Researcher: The target is the PDZ domain of bovine Harmonin: DVRLLRVKKEGALDLALEGGVDSPIGKVVVSAVYEGGAAERHGGIVKGDEIMAINGKIVTDYTLAEAEAALQKAWNQGDWIDLVV
The starting antibody Fv, with its heavy chain (HC) and light chain (LC) each numbered sequentially, is: VH: QVQLVQSGAEVKKPGASVKVSCKASGYTFTNHFMHWVRQAPGQGLEWMGTILPRSGSTNYAQKFQGRVSMTRDTSTSTVYMELSSLRYEDTAVYYCARGGGSSPPGIYSIPDHAMAYWGQGTLVTVSS VL: QSVLTQPASVSGSPGQSITISCTGTSSDGRYLSYVSWYQQHPGKAPKLMIYEVKPADSGVSSRFSGSKSGNTASLTISGLQAEDEADYYCFSVPSIELLVFGGGTKLTVL

Folding the sequences together gives this model.
Amino acid sequence: DVRLLRVKKEGALDLALEGGVDSPIGKVVVSAVYEGGAAERHGGIVKGDEIMAINGKIVTDYTLAEAEAALQKAWNQGDWIDLVV
Amino acid sequence: QVQLVQSGAEVKKPGASVKVSCKASGYTFTNHFMHWVRQAPGQGLEWMGTILPRSGSTNYAQKFQGRVSMTRDTSTSTVYMELSSLRYEDTAVYYCARGGGSSPPGIYSIPDHAMAYWGQGTLVTVSS
Amino acid sequence: QSVLTQPASVSGSPGQSITISCTGTSSDGRYLSYVSWYQQHPGKAPKLMIYEVKPADSGVSSRFSGSKSGNTASLTISGLQAEDEADYYCFSVPSIELLVFGGGTKLTVL
């Protein structure tokens, strides 16, 4: 159920998030994986997955805004990102 | 400057279909959600659905599932909303409205659906 | 019927503060997520005024503010002016499949 995924930076990630510790959901989850993006091409990320870590940083207590910022920062800093879902 | 320009008013008979266009300019068309919202005379705003132009993915309000189709043409930066099997109660002003988006493109969150930019509206009248 | 409830109308006098409420139908607050507020004058498209609790951009007067407590979001307009007379809608995004407006509130400035 918990998976370590490496998503290569090719074009746009095209991943949508919802939830966060500041929501009734209480955790950061994938709300959509859009066709044609890097997240879809990996094939290991699906709607409903919890994002637990981004490039080794635990995000389970993050607000949605904090998680989005962390993901954006990670996407900007290398040729891939590592996700624990 | 962001601009959304919609097609002109339409008069339709019950049972027909209508297709309203919304041409976008002033931003990167594929990077932002586009919503359709309608307002019947004297009534409130009603969200109909959303399209992400890069992928063409849509989400429709359950009320319109089966009657609404949202599409886009990325070469003309235009989104379309088609509503079929029209009824008298579908008489309304139909708006397109651009949602938010992030830079770099491709990381979206639910807050990105706030509608900061609106088209001028298209009156669709269903009359016999 | 909307899962967000607003009063049908509110009124105030110039210079006063007024508050418009937006309450979700579930007590756990699940329908009040990422609330935004829209102002609409007759014959015009809606204008985004407040996203969450803060003005949407620099073109929105600081007299408009938002707040959220429990299962209710509120729009407050201080220093009420005649041009504030309009319809006001809350909007929430509890999930990507459920984007919803409240029923709207007519503000009359007396």

Modeller: All structures and outcomes here are computed, not measured, with each effect drawn from comparing scores of predicted interfaces.

Researcher: What does HC P104G, in CDR-H3, do?

Modeller: It scores about level with the starting design, which remains the current lead. HC Pro104 rests against Gln72 in a target helix, whereas glycine hydrogen-bonds to that residue through its backbone. One contact may offset the other.

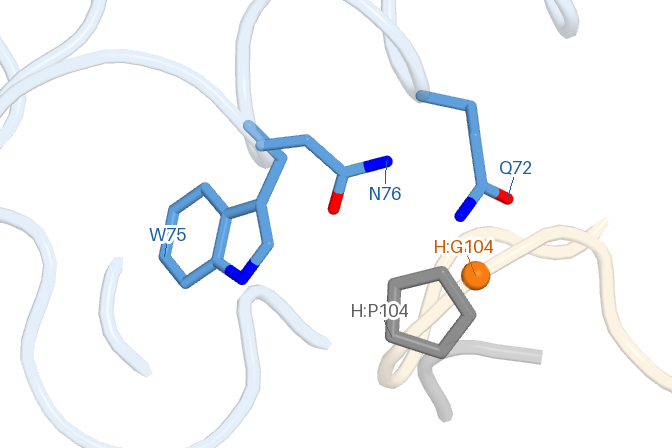
HC P104G near target Gln72, Trp75 and Asn76, with the old side chain gray, the new one orange and target residues blue. These views use one predicted model apiece and draw its polar contacts as dashes; the discussion ignores those that don't recur across predictions.

Researcher: And HC S109P, further along that loop?

Modeller: The modelled interaction gets much weaker. HC Ser109 touches target Leu64 and hydrogen-bonds to Glu68, while the mutant has no reliable placement. Proline removes the hydroxyl and restricts the backbone, and either could matter.

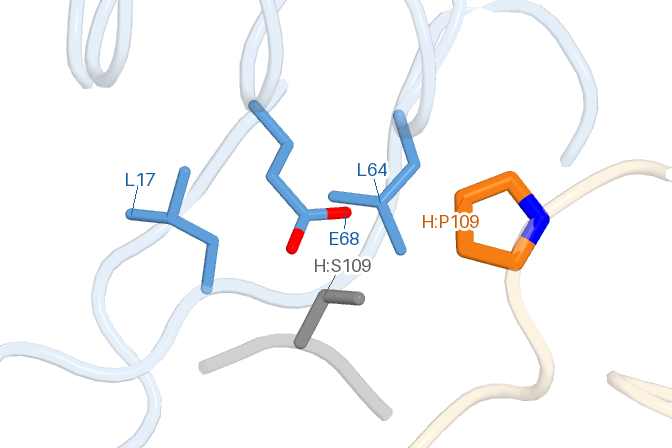
HC S109P laid onto the current lead's pose, with target Leu17, Leu64 and Glu68.

Researcher: How does HC F33L fare in CDR-H1?

Modeller: It is far inferior by the score. HC Phe33 lies against target Tyr34, and with leucine the binding arrangement becomes uncertain. A flat aromatic ring probably suits the tyrosine better than a smaller, branched side chain.

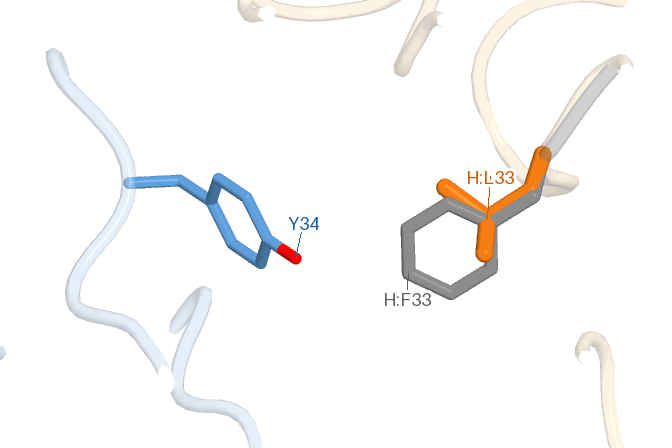
HC F33L overlaid on the current lead's pose, beside target Tyr34.

Researcher: What about HC G106P, in CDR-H3?

Modeller: That is a much poorer predicted binder, with no dependable pose. HC Gly106 makes backbone hydrogen bonds with target Asp14 and Leu15, at the start of a strand. Proline lacks an amide hydrogen and cannot adopt many of glycine's conformations, so it plausibly disrupts this pairing.

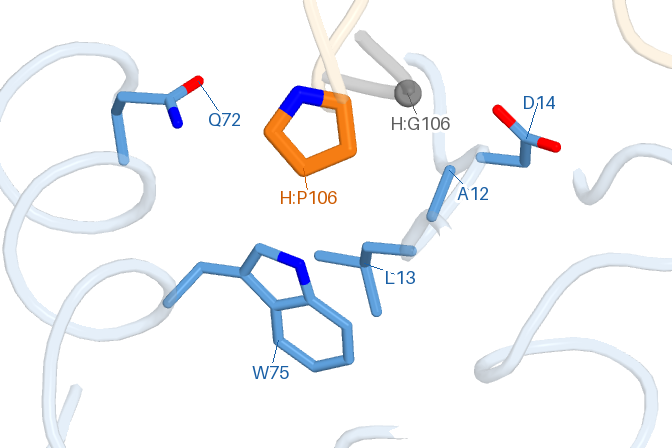
HC G106P with target Ala12, Leu13, Asp14, Gln72 and Trp75.

Researcher: Next door, what happens with HC P105R?

Modeller: The modelled interaction weakens sharply, and the mutant cannot be placed with confidence. HC Pro105 only grazes target Ala12 and Leu13, so contacts don't explain this. Its ring may help shape the loop.

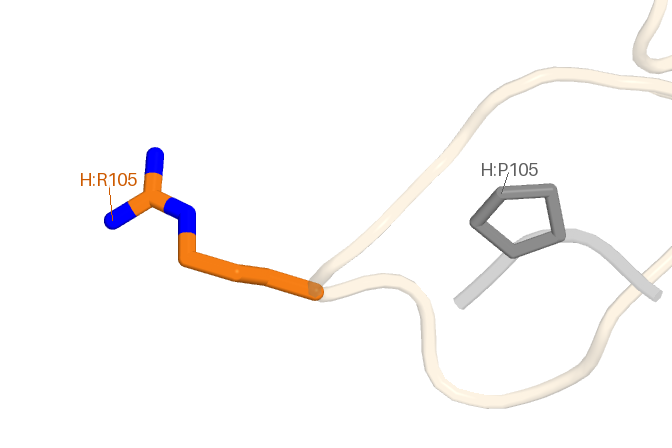
HC P105R laid onto the current lead's pose, with no target residue close enough to draw.

Researcher: What comes of HC Y108H?

Modeller: It is greatly inferior by the score, and its pose is unreliable. HC Tyr108 hydrogen-bonds to target Asp14, sits against Asp14, Ala16 and Tyr34, and pairs its backbone with Leu15 and Leu17. Histidine is aromatic too, but probably too short and polar to serve all those side-chain contacts.

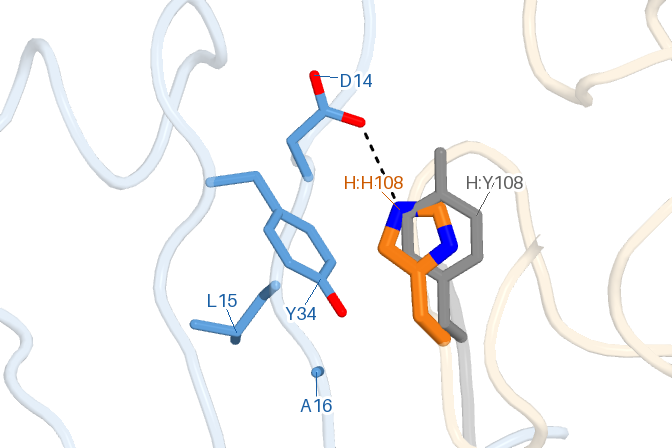
HC Y108H among target Asp14, Leu15, Ala16 and Tyr34.

Researcher: And HC D112Y, also in CDR-H3?

Modeller: Predicted binding is far poorer. HC Asp112 sits near target Glu68, so removing its negative charge might seem helpful, yet the mutant finds no convincing pose. The contacts don't account for that. Aspartate may support the loop, or tyrosine may be too bulky.

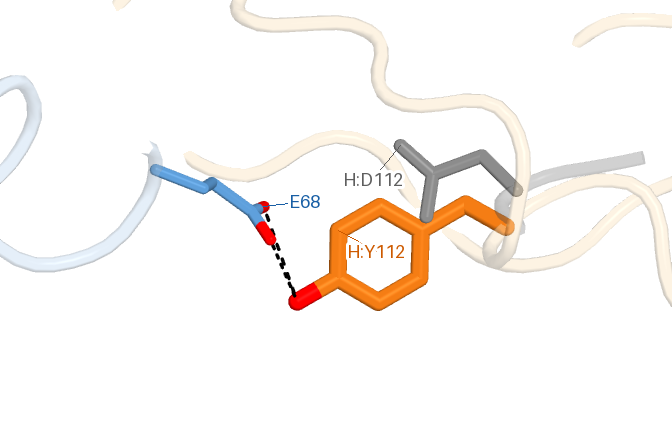
HC D112Y near target Glu68.

Researcher: Returning to HC Tyr108, what does Y108I give?

Modeller: A much weaker modelled interaction, again without a trustworthy pose. Isoleucine is hydrophobic but has neither a ring for target Ala16 and Tyr34 nor a hydroxyl for Asp14. Together with histidine, it suggests that this site favors tyrosine's combination of reach, flatness and hydrogen bonding.

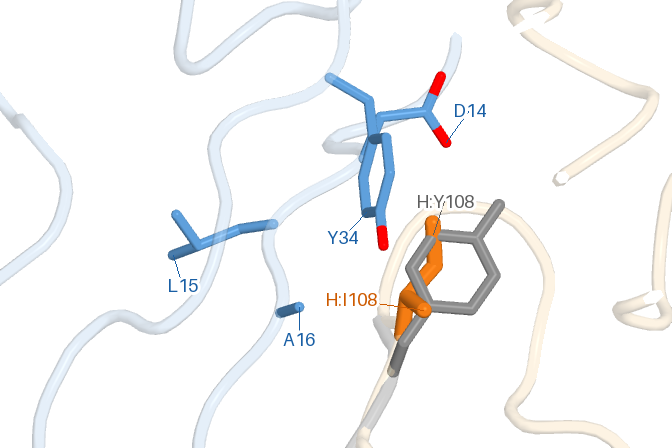
HC Y108I with target Asp14, Leu15, Ala16 and Tyr34.

Researcher: How about HC S55R, in CDR-H2?

Modeller: By the score it is far inferior. HC Ser55 just brushes target Tyr34 and Glu35. Arginine could in principle pair with the glutamate, but the mutant's placement is uncertain. Those faint contacts offer no explanation, though crowding is possible.

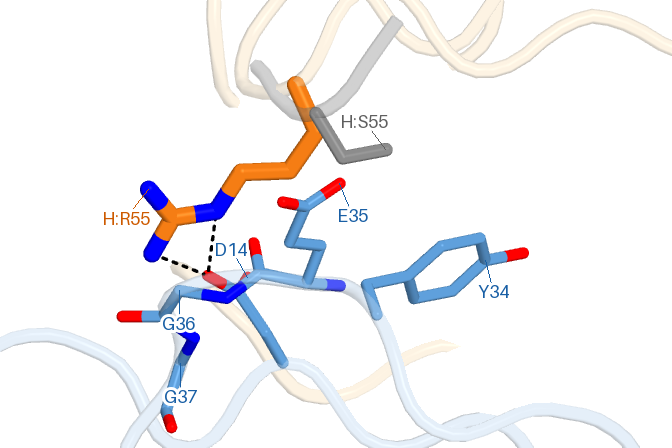
HC S55R near target Asp14, Tyr34, Glu35, Gly36 and Gly37.

Researcher: What does HC P111R do in CDR-H3?

Modeller: It is a better predicted binder and becomes the current lead. HC Pro111 leans on target Leu64. Arginine keeps that contact, reaches Ala65 and forms a salt bridge with Glu68. Its long stem and positive tip seem well matched to a helix presenting both hydrophobic and acidic side chains.

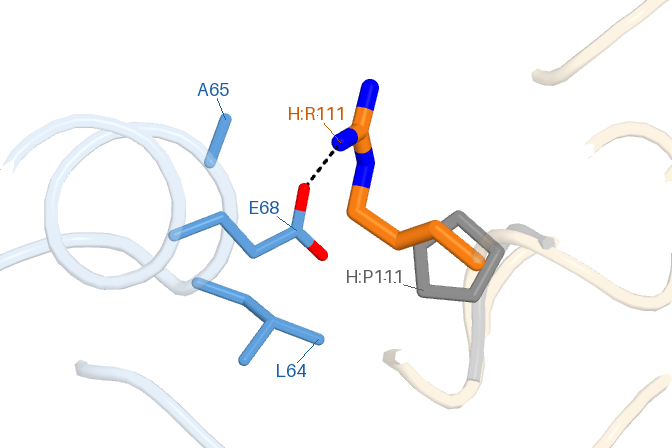
HC P111R with target Leu64, Ala65 and Glu68.

Researcher: On that background, what about LC E97Q, in CDR-L3?

Modeller: The modelled interaction is essentially unchanged, so the current lead stays. LC Glu97 forms a salt bridge with Lys47 in a target loop, while neutral glutamine hardly reaches it. That bridge apparently contributes little, perhaps because water competes for both charges.

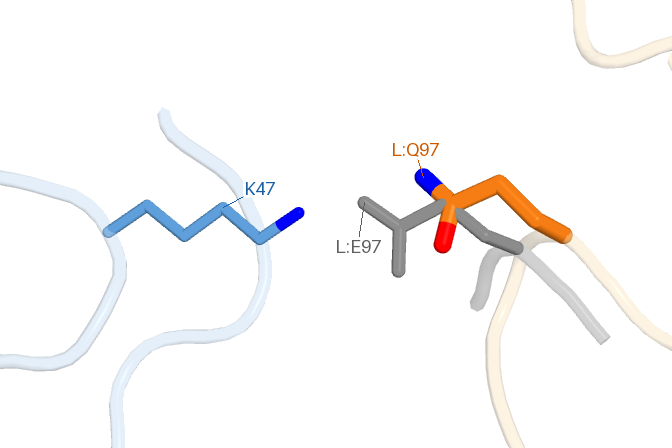
LC E97Q beside target Lys47.

Researcher: And its neighbor, LC I96V?

Modeller: It scores much the same and is not carried forward. LC Ile96 skims target Glu18, Ser31, Ala32 and Lys47, and the shorter valine skims only Ser31. HC Tyr108 also stops resting against target Asp14. These contacts seem marginal.

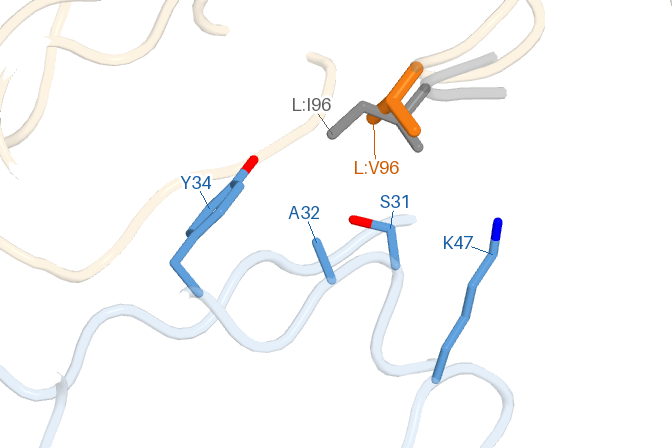
LC I96V near target Ser31, Ala32, Tyr34 and Lys47.

Researcher: What happens with HC I110P, back in CDR-H3?

Modeller: The modelled interaction gets much stronger, making this mutant the current lead. HC Ile110 touches target Glu18 and makes a backbone hydrogen bond with Leu17. Proline gives up that bond, keeps Glu18 and adds Leu64. Elsewhere, HC Ser103 loses a backbone hydrogen bond to target Gln72, HC Ile107 leaves target Trp75, and HC Arg111 leaves target Leu64. With such losses, contacts alone don't explain the gain. Proline may hold the loop in a shape that fits.

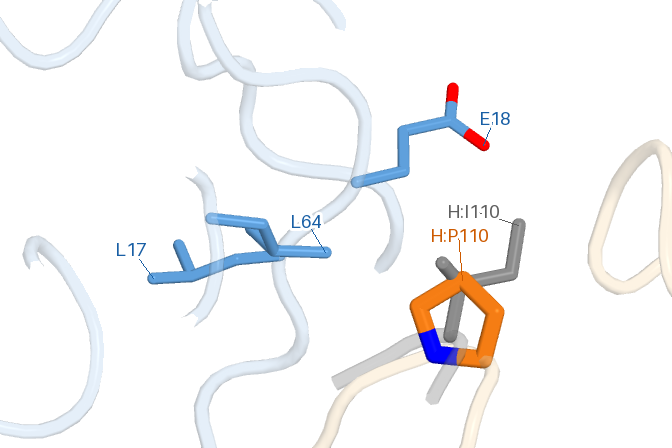
HC I110P with target Leu17, Glu18 and Leu64.

Researcher: With that proline in place, how does HC S109G fare?

Modeller: It is inferior by the score, so serine stays. HC Ser109 now nestles against target Leu64 and Glu68 and hydrogen-bonds to the latter, whereas glycine merely grazes Leu17 and Glu68. HC Arg111 also loses its salt bridge, although HC Arg54 gains packing against target Asp14. Both glycine and proline remove the hydroxyl, which suggests it helps anchor the loop to Glu68.

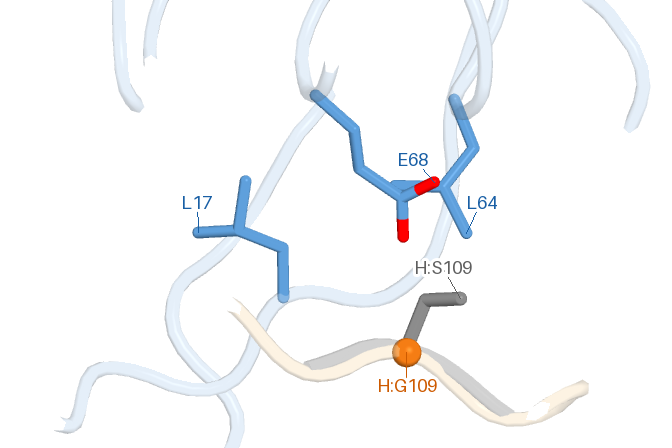
HC S109G with target Leu17, Leu64 and Glu68.

Researcher: What about HC F33W?

Modeller: This mutant is a poorer predicted binder and is not kept. Tryptophan contacts target Tyr34 as phenylalanine does, and HC Arg111 even gains contact with target Ala65, so the contacts leave the drop unexplained. Given the leucine result, the site may want an aromatic ring of phenylalanine's size.

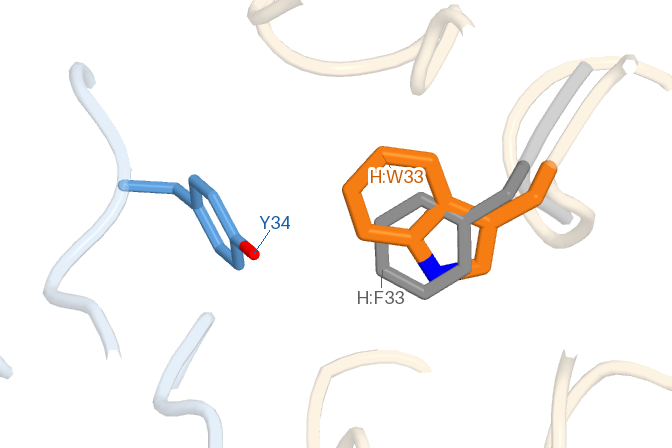
HC F33W beside target Tyr34.

Researcher: Which design comes out best overall?

Modeller: The one carrying HC P111R and HC I110P, which is far superior to the start by the score and has a confidently predicted interface: VH: QVQLVQSGAEVKKPGASVKVSCKASGYTFTNHFMHWVRQAPGQGLEWMGTILPRSGSTNYAQKFQGRVSMTRDTSTSTVYMELSSLRYEDTAVYYCARGGGSSPPGIYSPRDHAMAYWGQGTLVTVSS VL: QSVLTQPASVSGSPGQSITISCTGTSSDGRYLSYVSWYQQHPGKAPKLMIYEVKPADSGVSSRFSGSKSGNTASLTISGLQAEDEADYYCFSVPSIELLVFGGGTKLTVL

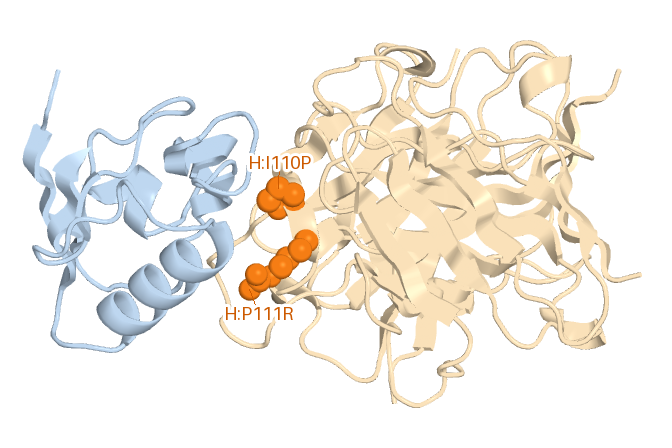
The final complex, with the target pale blue, the binder pale orange and the mutated side chains as orange spheres.

Researcher: So what does this target want from a binder?

Modeller: The predictions favor a CDR-H3 that pairs its backbone with the target's Asp14 to Leu17 stretch while contacting the neighboring helix. On the HC, that means flexible Gly106, tyrosine at 108 and the small hydroxyl side chain of Ser109. Rigid Pro110 meets target Glu18 and Leu64, and positive Arg111 joins Ser109 in engaging target Glu68. HC Phe33 suits target Tyr34 better than either alternative tried.

HC Ile107 lies against target Leu13, Leu71 and Gln72, and HC Arg54 forms a salt bridge with target Asp14, but neither is tested by mutation. HC 104, LC 96 and LC 97 tolerate the changes tried.

The predictions argue against proline at HC 106 or 109, glycine at HC 109, and histidine or isoleucine at HC 108. They also disfavor the bulky replacements tried at HC Ser55, Pro105 and Asp112, even though those residues make little direct contact.